# Side-chain changes in a nanobody against Alba

The target is the DNA/RNA-binding protein Alba from the TACK group: MSEEKQKKPAKEEKTSKPTQTNENIVLIGKKPIMNYVVACLTFFNSGAQKVVIKARGRAISRAVDTVELLRRAFVKDLQLKGISIGTEEVTRGEGQKTNVSTIEITVAK

The starting binder is a nanobody, numbered sequentially along its chain: QLQLVESGGGLVQAGGSMRLSCAASRNTVGYVMGWHRQAPGKQRELVAKIYMGAILYADSVKGRFTISRDNTKNTVYLQMNSLKVEDTAVYYCAADDLDTNPDYWGQGTQVTVSS

In silico complex, binder last:
């Protein structure tokens, strides 16, 4: 239910645009790696050409694991379109702010 | 050695349905199981793969074909609906051990879709 807080703008499309491109993001957390591989495949199975895998902190290595398992098991010729790294400020318990590393990995079929 | 035997092929009219089966000689847990097809004069192409419940389909069959797996019977299925003449091909079952050895292939089963 915390996902509902990220409600998307209700942008009614007047032209025939690809409907899946701006929603092809997989956020890496603590679930088994296969869950994130399934998320990527769900986008590809619905017609998406590109998926963006995002992670921060300790989840960064899991993002790489996800991309590599996706390639090894399903998409042998998966294209790595780009990697962006950065820093995000997050609030921890008791209001403390800290910086955490981030990654975005863009892959295509 | 892992052996794969396809069955369920035959002649079907366009718009019809057909279900293919692939029986494995032993447990396929840990393998990427899949279906490929080869039409006359064309290269073999991927149809679908399944691994630990995750599935990938070729664009040409999305929404029409469903791959599934029954580990208790060591069997993988391909349900083919809304068949088109261009689906005519020999369909092959395949198993991929991600860490070792070349893929295993069945002998194939012919699917012919008539208009």
């Amino acid at each position: 239910m915390s996902e509902e807080k990220q409600k998307k703008p209700a942008k009614e499309e007047k032209t025939s645009k690809p409907t899946q491109t701006n929603e092809n993001i997989v956020l890496i957390g603590k679930k088994p790696i296969m869950n994130y591989v399934v998320a990527c495949l769900t986008f590809f199975n619905s017609g998406a050409q590109k998926v963006v895998i995002k992670a921060r902190g300790r989840a960064i290595s899991r993002a790489v694991d996800t991309v590599e398992l996706l390639r090894r098991a399903f998409v042998k010729d998966l294209q790595l379109k780009g990697i962006s790294i950065g820093t995000e400020e997050v609030t921890r318990g008791e209001g403390q702010k800290t910086n955490v590393s981030t990654i975005e990995i863009t892959v295509a079929k | 050695q892992l052996q794969l035997v396809e069955s369920g092929g035959g002649l079907v009219q366009a718009g019809g349905s057909m279900r293919l089966s692939c029986a494995a000689s032993r447990n396929t847990v840990g393998y990427v199981m899949g279906w490929h097809r080869q039409a006359p004069g064309k290269q073999r192409e991927l149809v679908a793969k399944i691994y630990m419940g995750a599935i990938l389909y070729a664009d040409s069959v999305k929404g029409r074909f469903t791959i599934s797996r029954d580990n208790t019977k060591n069997t993988v299925y391909l349900q083919m609906n809304s068949l088109k003449v261009e689906d005519t091909a020999v369909y092959y079952c395949a198993a991929d051990d991600l860490d070792t050895n070349p893929d295993y292939w069945g002998q194939g089963t012919q699917v012919t879709v008539s208009s």

All structures here are modelled, and every effect on binding is a prediction drawn from them rather than a measurement.

Mutant 1. Relative to the starting design, I55P/D96G is predicted to bind worse. Binder Ile55, in CDR2, only grazes target Leu41, Asn45 and Phe74, while binder Asp96, in CDR3, forms a salt bridge with target Lys76. The mutant cannot be placed reliably on the target. Proline may distort CDR2 and glycine gives up the charge pair, but their effects cannot be separated. The starting design remains the current lead.

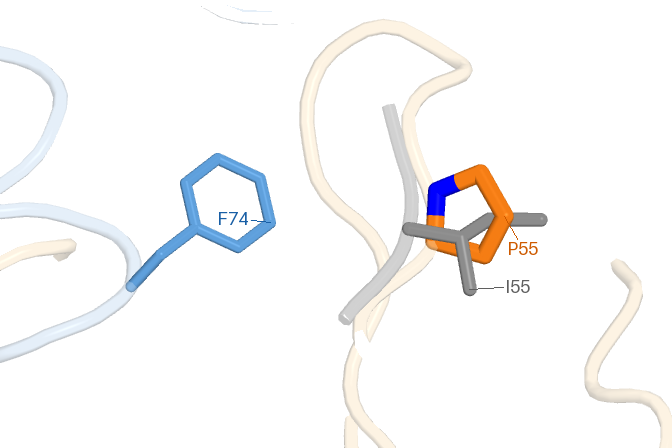
I55P is overlaid on the earlier design's pose beside target Phe74, with the old side chain gray, the new one orange and target residues blue. Here and below, any dashes link polar atoms that lie close in one sampled model; the text counts only contacts that most of the models share.

Mutant 2. P102K makes the predicted interaction with the target much stronger. Neither proline nor lysine at this CDR3 position keeps a steady contact with Alba, so the contacts do not explain the gain. An indirect effect on loop flexibility or overall charge is possible. This mutant becomes the current lead.

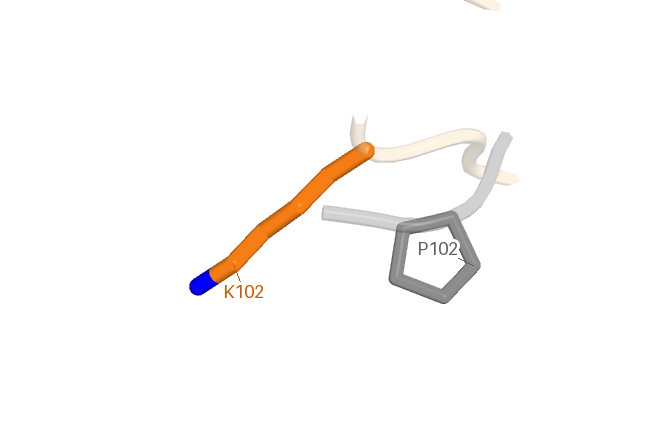
P102K is shown with no target residue near enough to be drawn.

Mutant 3. With V32P/Y51L/D103Y, predicted binding improves over the current lead. In CDR1, proline rests against target Ala73 as valine does. In CDR2, Leu51 keeps the tyrosine's contacts with target Met34 and Phe74 but loses Ala73. In CDR3, Tyr103 lies against target Lys76, where the aspartate has no lasting partner. Binder Lys49 also gains contact with target Ala73 and comes near the like charge of Lys76. The added packing may help, though no single change can take the credit. All three are carried forward.

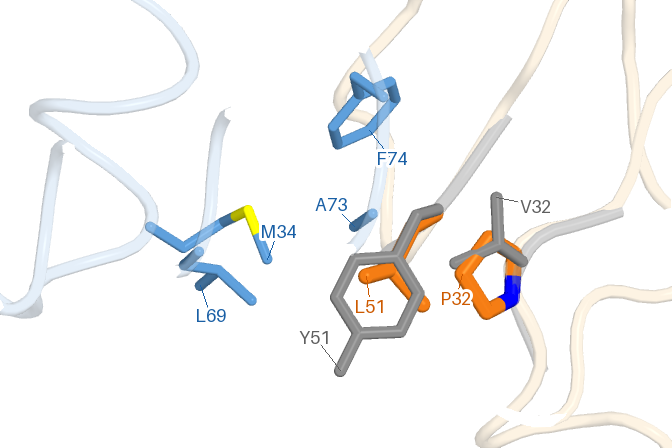
Y51L and V32P are shown with target Met34, Leu69, Ala73 and Phe74.

Mutant 4. For I50Y/I55V/D96G, computed affinity is sharply down, and no dependable binding pose emerges. In the current lead, CDR2 residue Ile50 brushes target Phe74, binder Ile55 makes a backbone hydrogen bond to target Asn45, and binder Asp96 pairs with target Lys76. A bulky tyrosine may disturb CDR2 just as the salt bridge is removed.

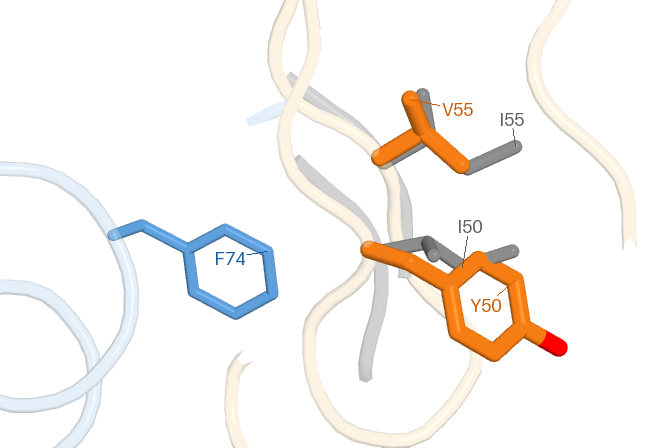
I55V and I50Y are overlaid on the earlier pose near target Phe74.

Mutant 5. The L51F/D96G/Y103D mutant roughly matches the current lead in predicted affinity and is not kept. Binder Phe51 meets target Ala73 and Phe74, where leucine meets Met34 and Phe74, and binder Lys49 loses its packing against Ala73. The salt bridge to target Lys76 passes from binder position 96 to Asp103, replacing the tyrosine's contact. One carboxylate may therefore stand in for the other in this setting, although mutant 1 also carries Asp103 and still fares worse.

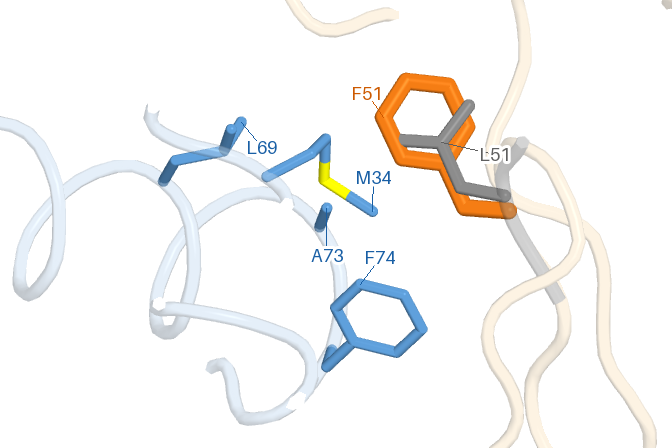
L51F is shown with target Met34, Leu69, Ala73 and Phe74.

Mutant 6. The prediction for Y31L/L51H/Y103D is far poorer binding, with no well-defined complex. Binder Tyr31, in CDR1, has no persistent target contact, but binder Leu51 lies against target Met34 and Phe74, and binder Tyr103 against target Lys76. Polar histidine plausibly suits the oily Met34 and Phe74 surface poorly, though the other changes may contribute.

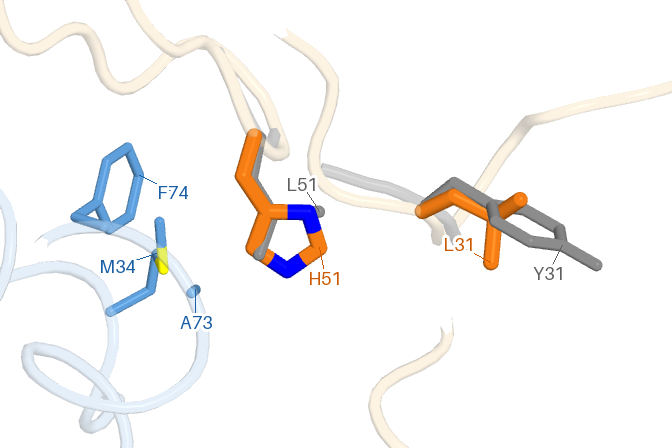
L51H and Y31L are shown with target Met34, Ala73 and Phe74.

Mutant 7. Relative to the current lead, I50V/L98N is expected to bind much worse. Binder Val50 retains the isoleucine's marginal contact with target Phe74. In CDR3, Leu98 sits against target Arg72 and Ala73 and makes a backbone hydrogen bond to Arg72; asparagine keeps only the packing with Arg72. The visible losses point to position 98, but an internal effect of the smaller valine cannot be excluded.

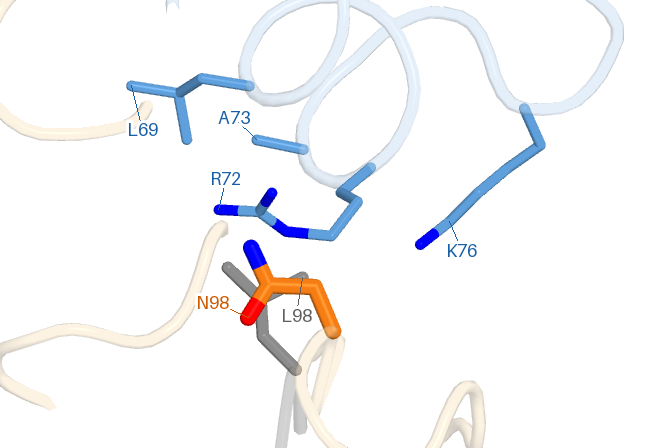
L98N is shown with target Leu69, Arg72, Ala73 and Lys76.

Mutant 8. P32A makes the modelled interaction weaker. The ring of binder Pro32 fits against target Ala73, which alanine scarcely reaches, and binder Tyr103 also loses its contact with target Lys76. This single change suggests that proline both supplies nonpolar surface and helps position the neighboring CDR3 loop.

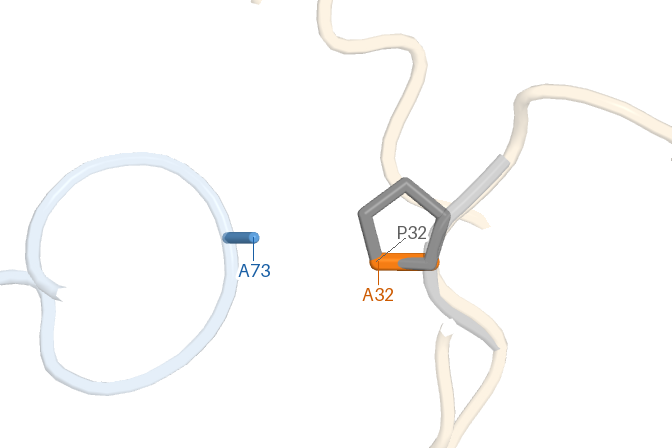
P32A is shown with target Ala73.

Mutant 9. With I50L, predicted binding deteriorates severely and the pose becomes uncertain. Binder Ile50 only skims target Phe74, so direct contact does not account for the loss. Leucine is the same size but branches farther from the backbone, and the isoleucine's shape may be needed to support CDR2. Position 50 could thus also contribute to the losses in mutants 4 and 7.

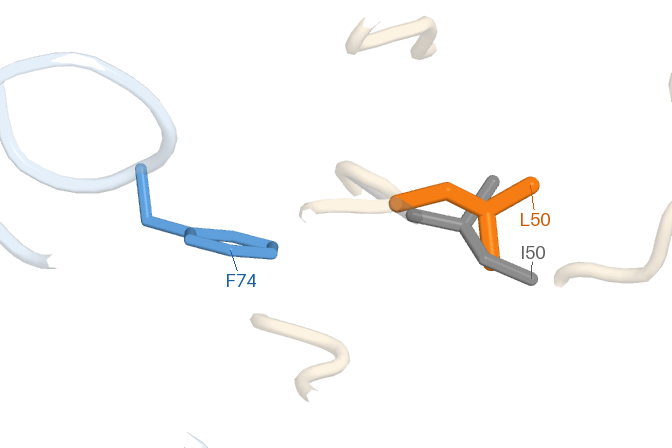
I50L is overlaid on the earlier pose beside target Phe74.

Mutant 10. For K49W/A54I/I55H, computed affinity drops steeply, with no reliable placement on Alba. In the current lead, CDR2 residue Lys49 donates a hydrogen bond to the backbone of target Ala73 and lies along Ala73 and Phe74. Binder Ala54 also touches Phe74, and binder Ile55 bonds through its backbone to target Asn45. Larger side chains may crowd this close fit, and tryptophan removes the lysine's amino group.

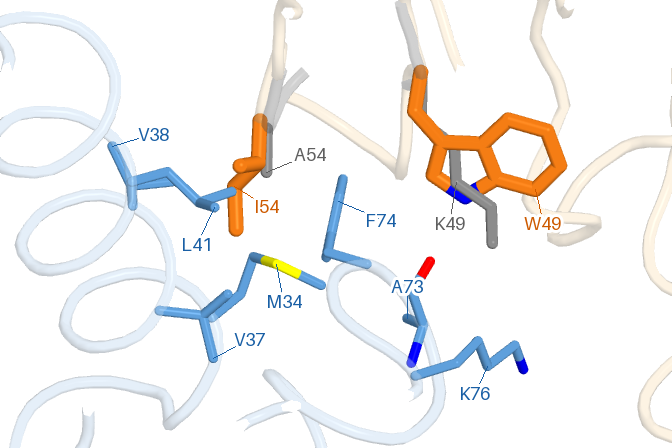
K49W and A54I are overlaid on the earlier pose with target Met34, Val37, Val38, Leu41, Ala73, Phe74 and Lys76.

Mutant 11. The L56Y mutant has about the same predicted affinity as the current lead, which is retained. In CDR2, Leu56 nestles against target Leu41 and Phe74; tyrosine keeps both and also reaches target Val75. The site apparently has room for a ring, but the extra contact brings no clear advantage.

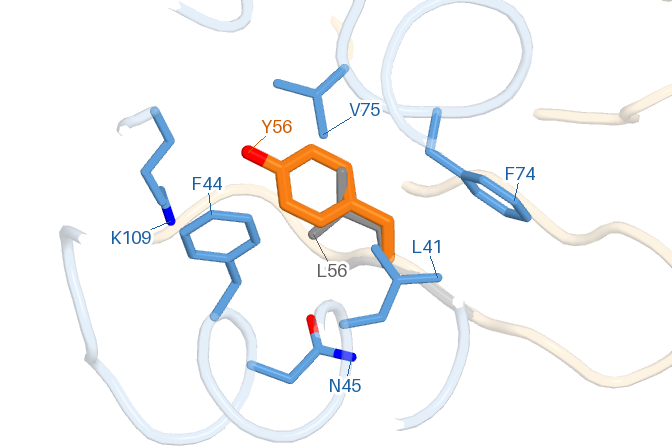
L56Y is shown with target Leu41, Phe44, Asn45, Phe74, Val75 and Lys109.

Mutant 12. The expected result of L56D is much poorer binding, and no convincing pose is found. Aspartate would put a short, charged side chain where binder Leu56 covers target Leu41 and Phe74. Stripping water from a carboxylate without giving it a partner is costly. Since leucine and tyrosine both serve, hydrophobic surface seems to matter more here than exact shape.

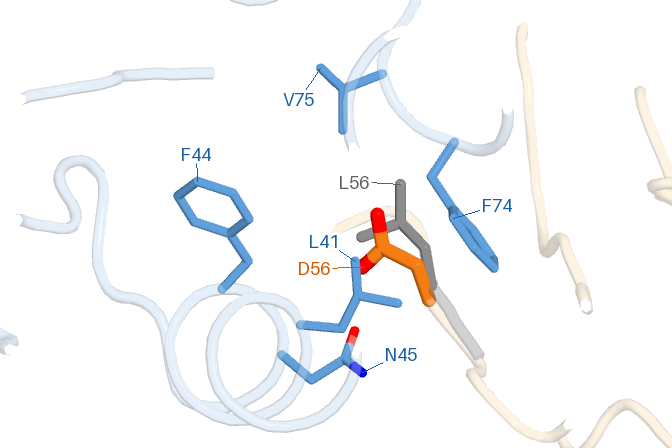
L56D is overlaid on the earlier pose with target Leu41, Phe44, Asn45, Phe74 and Val75.

Mutant 13. Relative to the current lead, Y57H/Y103W is predicted to bind far worse. In CDR2, histidine preserves the backbone hydrogen bond from binder position 57 to target Asn45. Binder Trp103, although larger than tyrosine, makes only glancing contact with target Lys76. Poorer fit there may be responsible, but the change is not tested alone.

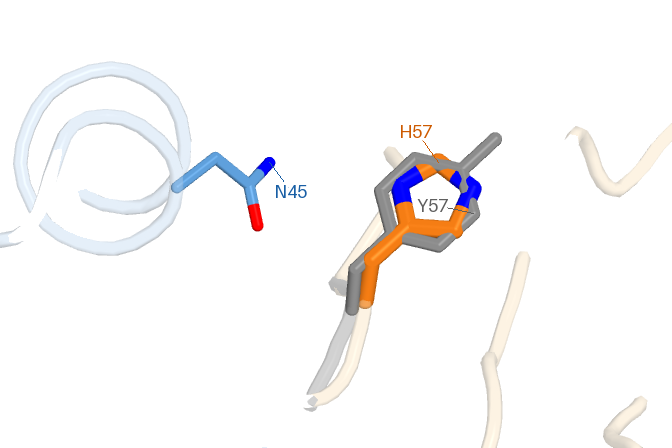
Y57H is shown with target Asn45.

Mutant 14. Y57S/Y103W makes the computed interaction much weaker. Binder Ser57 again keeps the backbone bond to target Asn45, and binder Trp103 again hardly meets target Lys76. The shared tryptophan is a natural suspect, yet both mutants also remove binder Tyr57, whose ring could have a structural role.

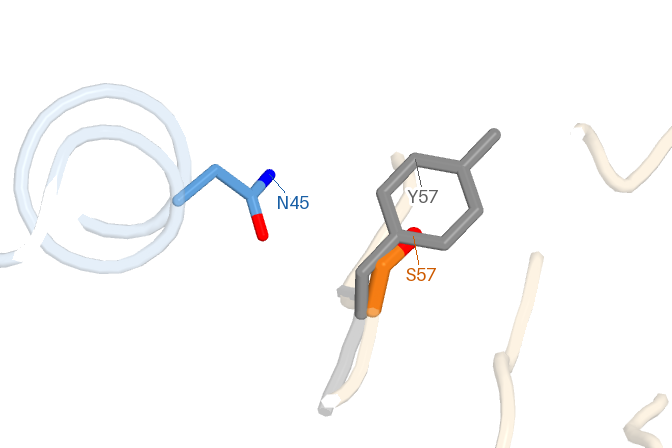
Y57S is shown with target Asn45.

Mutant 15. With A54Y/I55M/L98W, modelled binding deteriorates greatly and the complex is poorly defined. In the current lead, binder Ala54 abuts target Phe74, binder Ile55 hydrogen-bonds to target Asn45, and binder Leu98 engages target Arg72 and Ala73. Large rings at two occupied sites may hold the surfaces apart, though none of the changes is isolated.

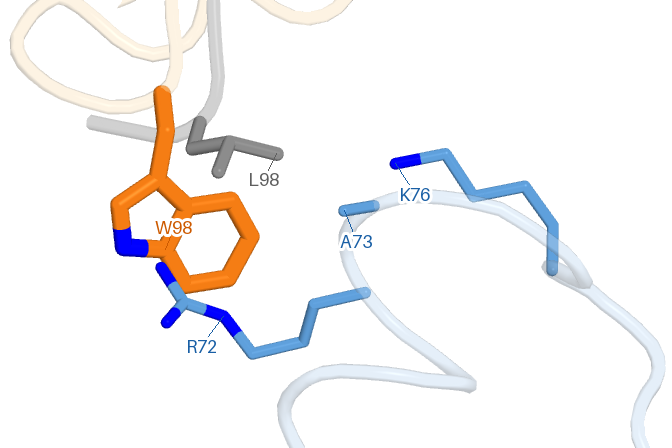
L98W is overlaid on the earlier pose with target Arg72, Ala73 and Lys76.

Mutant 16. For K49E, predicted affinity falls sharply, leaving no trustworthy pose. Binder Lys49 sits near target Lys76, so reversing its charge might look attractive. Glutamate, however, cannot donate the hydrogen bond to the backbone of target Ala73, and it offers less hydrocarbon to Ala73 and Phe74. Those interactions seem to outweigh any repulsion between the lysines.

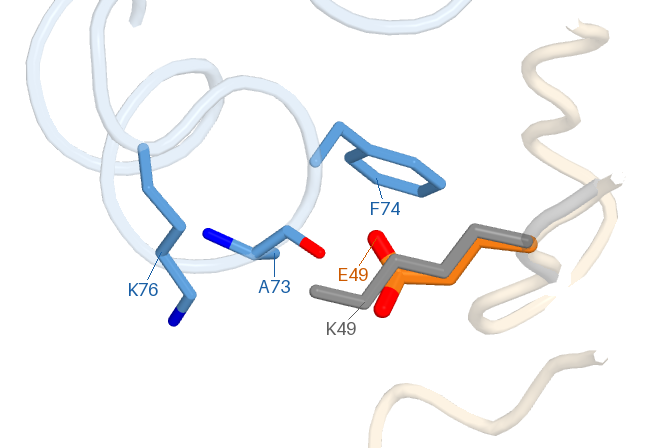
K49E is overlaid on the earlier pose with target Ala73, Phe74 and Lys76.

Mutant 17. The L51Y/M52R mutant has increased predicted affinity relative to the current lead. Binder Tyr51 adds target Ala73 to the leucine's contacts with Met34 and Phe74, while binder Leu98 loses Ala73. Next along CDR2, Arg52 leans on target Met34 as methionine does, presumably through its hydrocarbon stem. The ring's broader coverage may help, but the arginine could equally supply the gain. Both changes are carried forward.

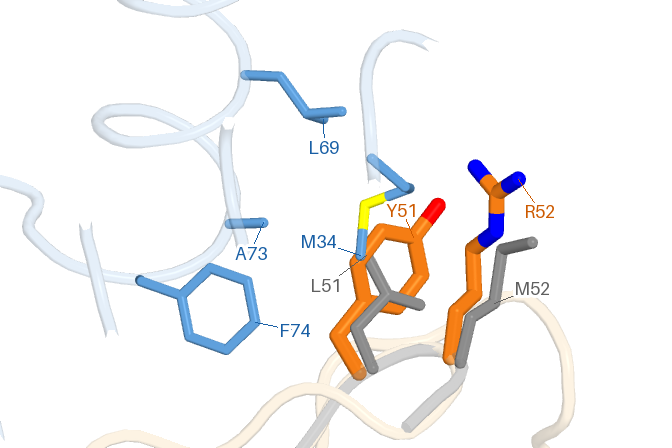
L51Y and M52R are shown with target Met34, Leu69, Ala73 and Phe74.

Mutant 18. The prediction for Y51W is essentially unaffected binding, so tyrosine stays. Binder Trp51 keeps target Met34, Ala73 and Phe74 and extends to Leu69, and binder Leu98 regains Ala73. As at position 56, touching more of the target need not improve a design; tyrosine may already cover the useful part of this patch.

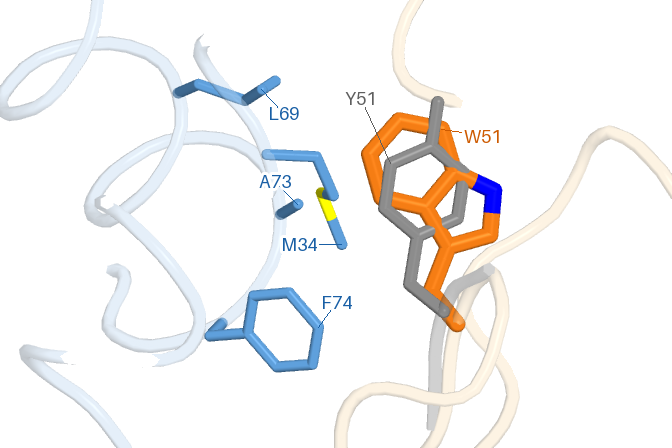
Y51W is shown with target Met34, Leu69, Ala73 and Phe74.

Mutant 19. Relative to the current lead, K49M/D96Q is expected to bind far worse, and it has no settled pose. Methionine resembles the stem of binder Lys49 but cannot make its hydrogen bond to target Ala73. Glutamine lacks the charge that pairs binder Asp96 with target Lys76. Removing both polar anchors is a likely cause, with the share of each unknown.

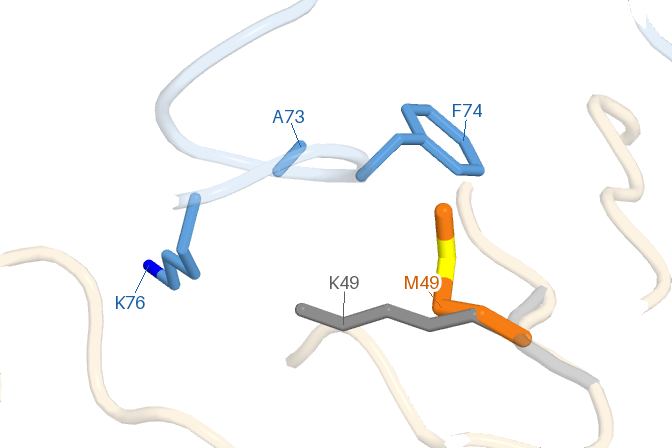
K49M is overlaid on the earlier pose with target Ala73, Phe74 and Lys76.

The best design overall is mutant 17: QLQLVESGGGLVQAGGSMRLSCAASRNTVGYPMGWHRQAPGKQRELVAKIYRGAILYADSVKGRFTISRDNTKNTVYLQMNSLKVEDTAVYYCAADDLDTNKYYWGQGTQVTVSS

It differs from the start by V32P/M52R/P102K/D103Y, with tyrosine back at position 51. It is predicted to bind far better than the starting design, and its interface is modelled with confidence.

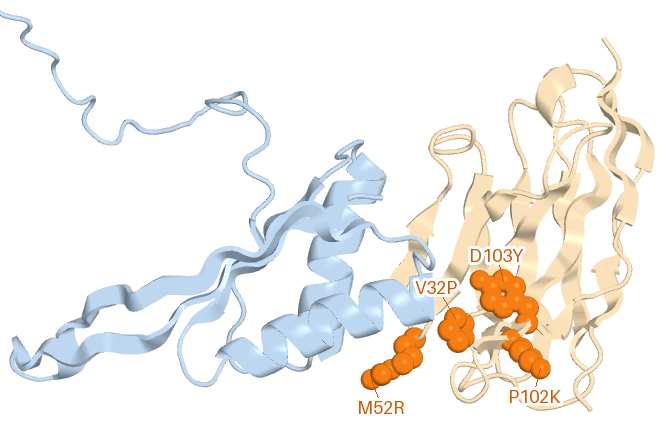
The final complex is shown with the target pale blue, the binder pale orange and the side chains that differ from the start as orange spheres.

The predictions favor a binder that covers Alba's nonpolar helical surface at Met34, Leu41, Ala73 and Phe74, chiefly with CDR2. On the binder, this means tyrosine or tryptophan at 51, leucine or tyrosine at 56, and proline rather than alanine at 32. Binder Arg52, the small Ala54 and Leu98 complete the cover, although they are varied only alongside other changes.

The favored polar contacts surround this patch. Binder Lys49 bonds to the backbone of target Ala73, while target Lys76 receives a carboxylate from binder Asp96 and a ring from binder Tyr103. Backbone hydrogen bonds join binder Ile55 and Tyr57 to target Asn45, and binder Leu98 to target Arg72. In the binder framework, the unvaried Asp59 engages target Gln49 and Lys109, and Lys62 meets target Asn45. Binder Ile50 and Lys102 are strongly preferred over leucine and proline respectively, despite little or no direct contact.

The predictions most clearly disfavor acidic side chains at binder positions 49 and 56, and even a conservative change at 50. Combined changes also argue, less firmly, against bulk at 54, histidine at 51, asparagine or tryptophan at 98, replacing Tyr57 together with Tyr103, and leaving target Lys76 without an acidic partner.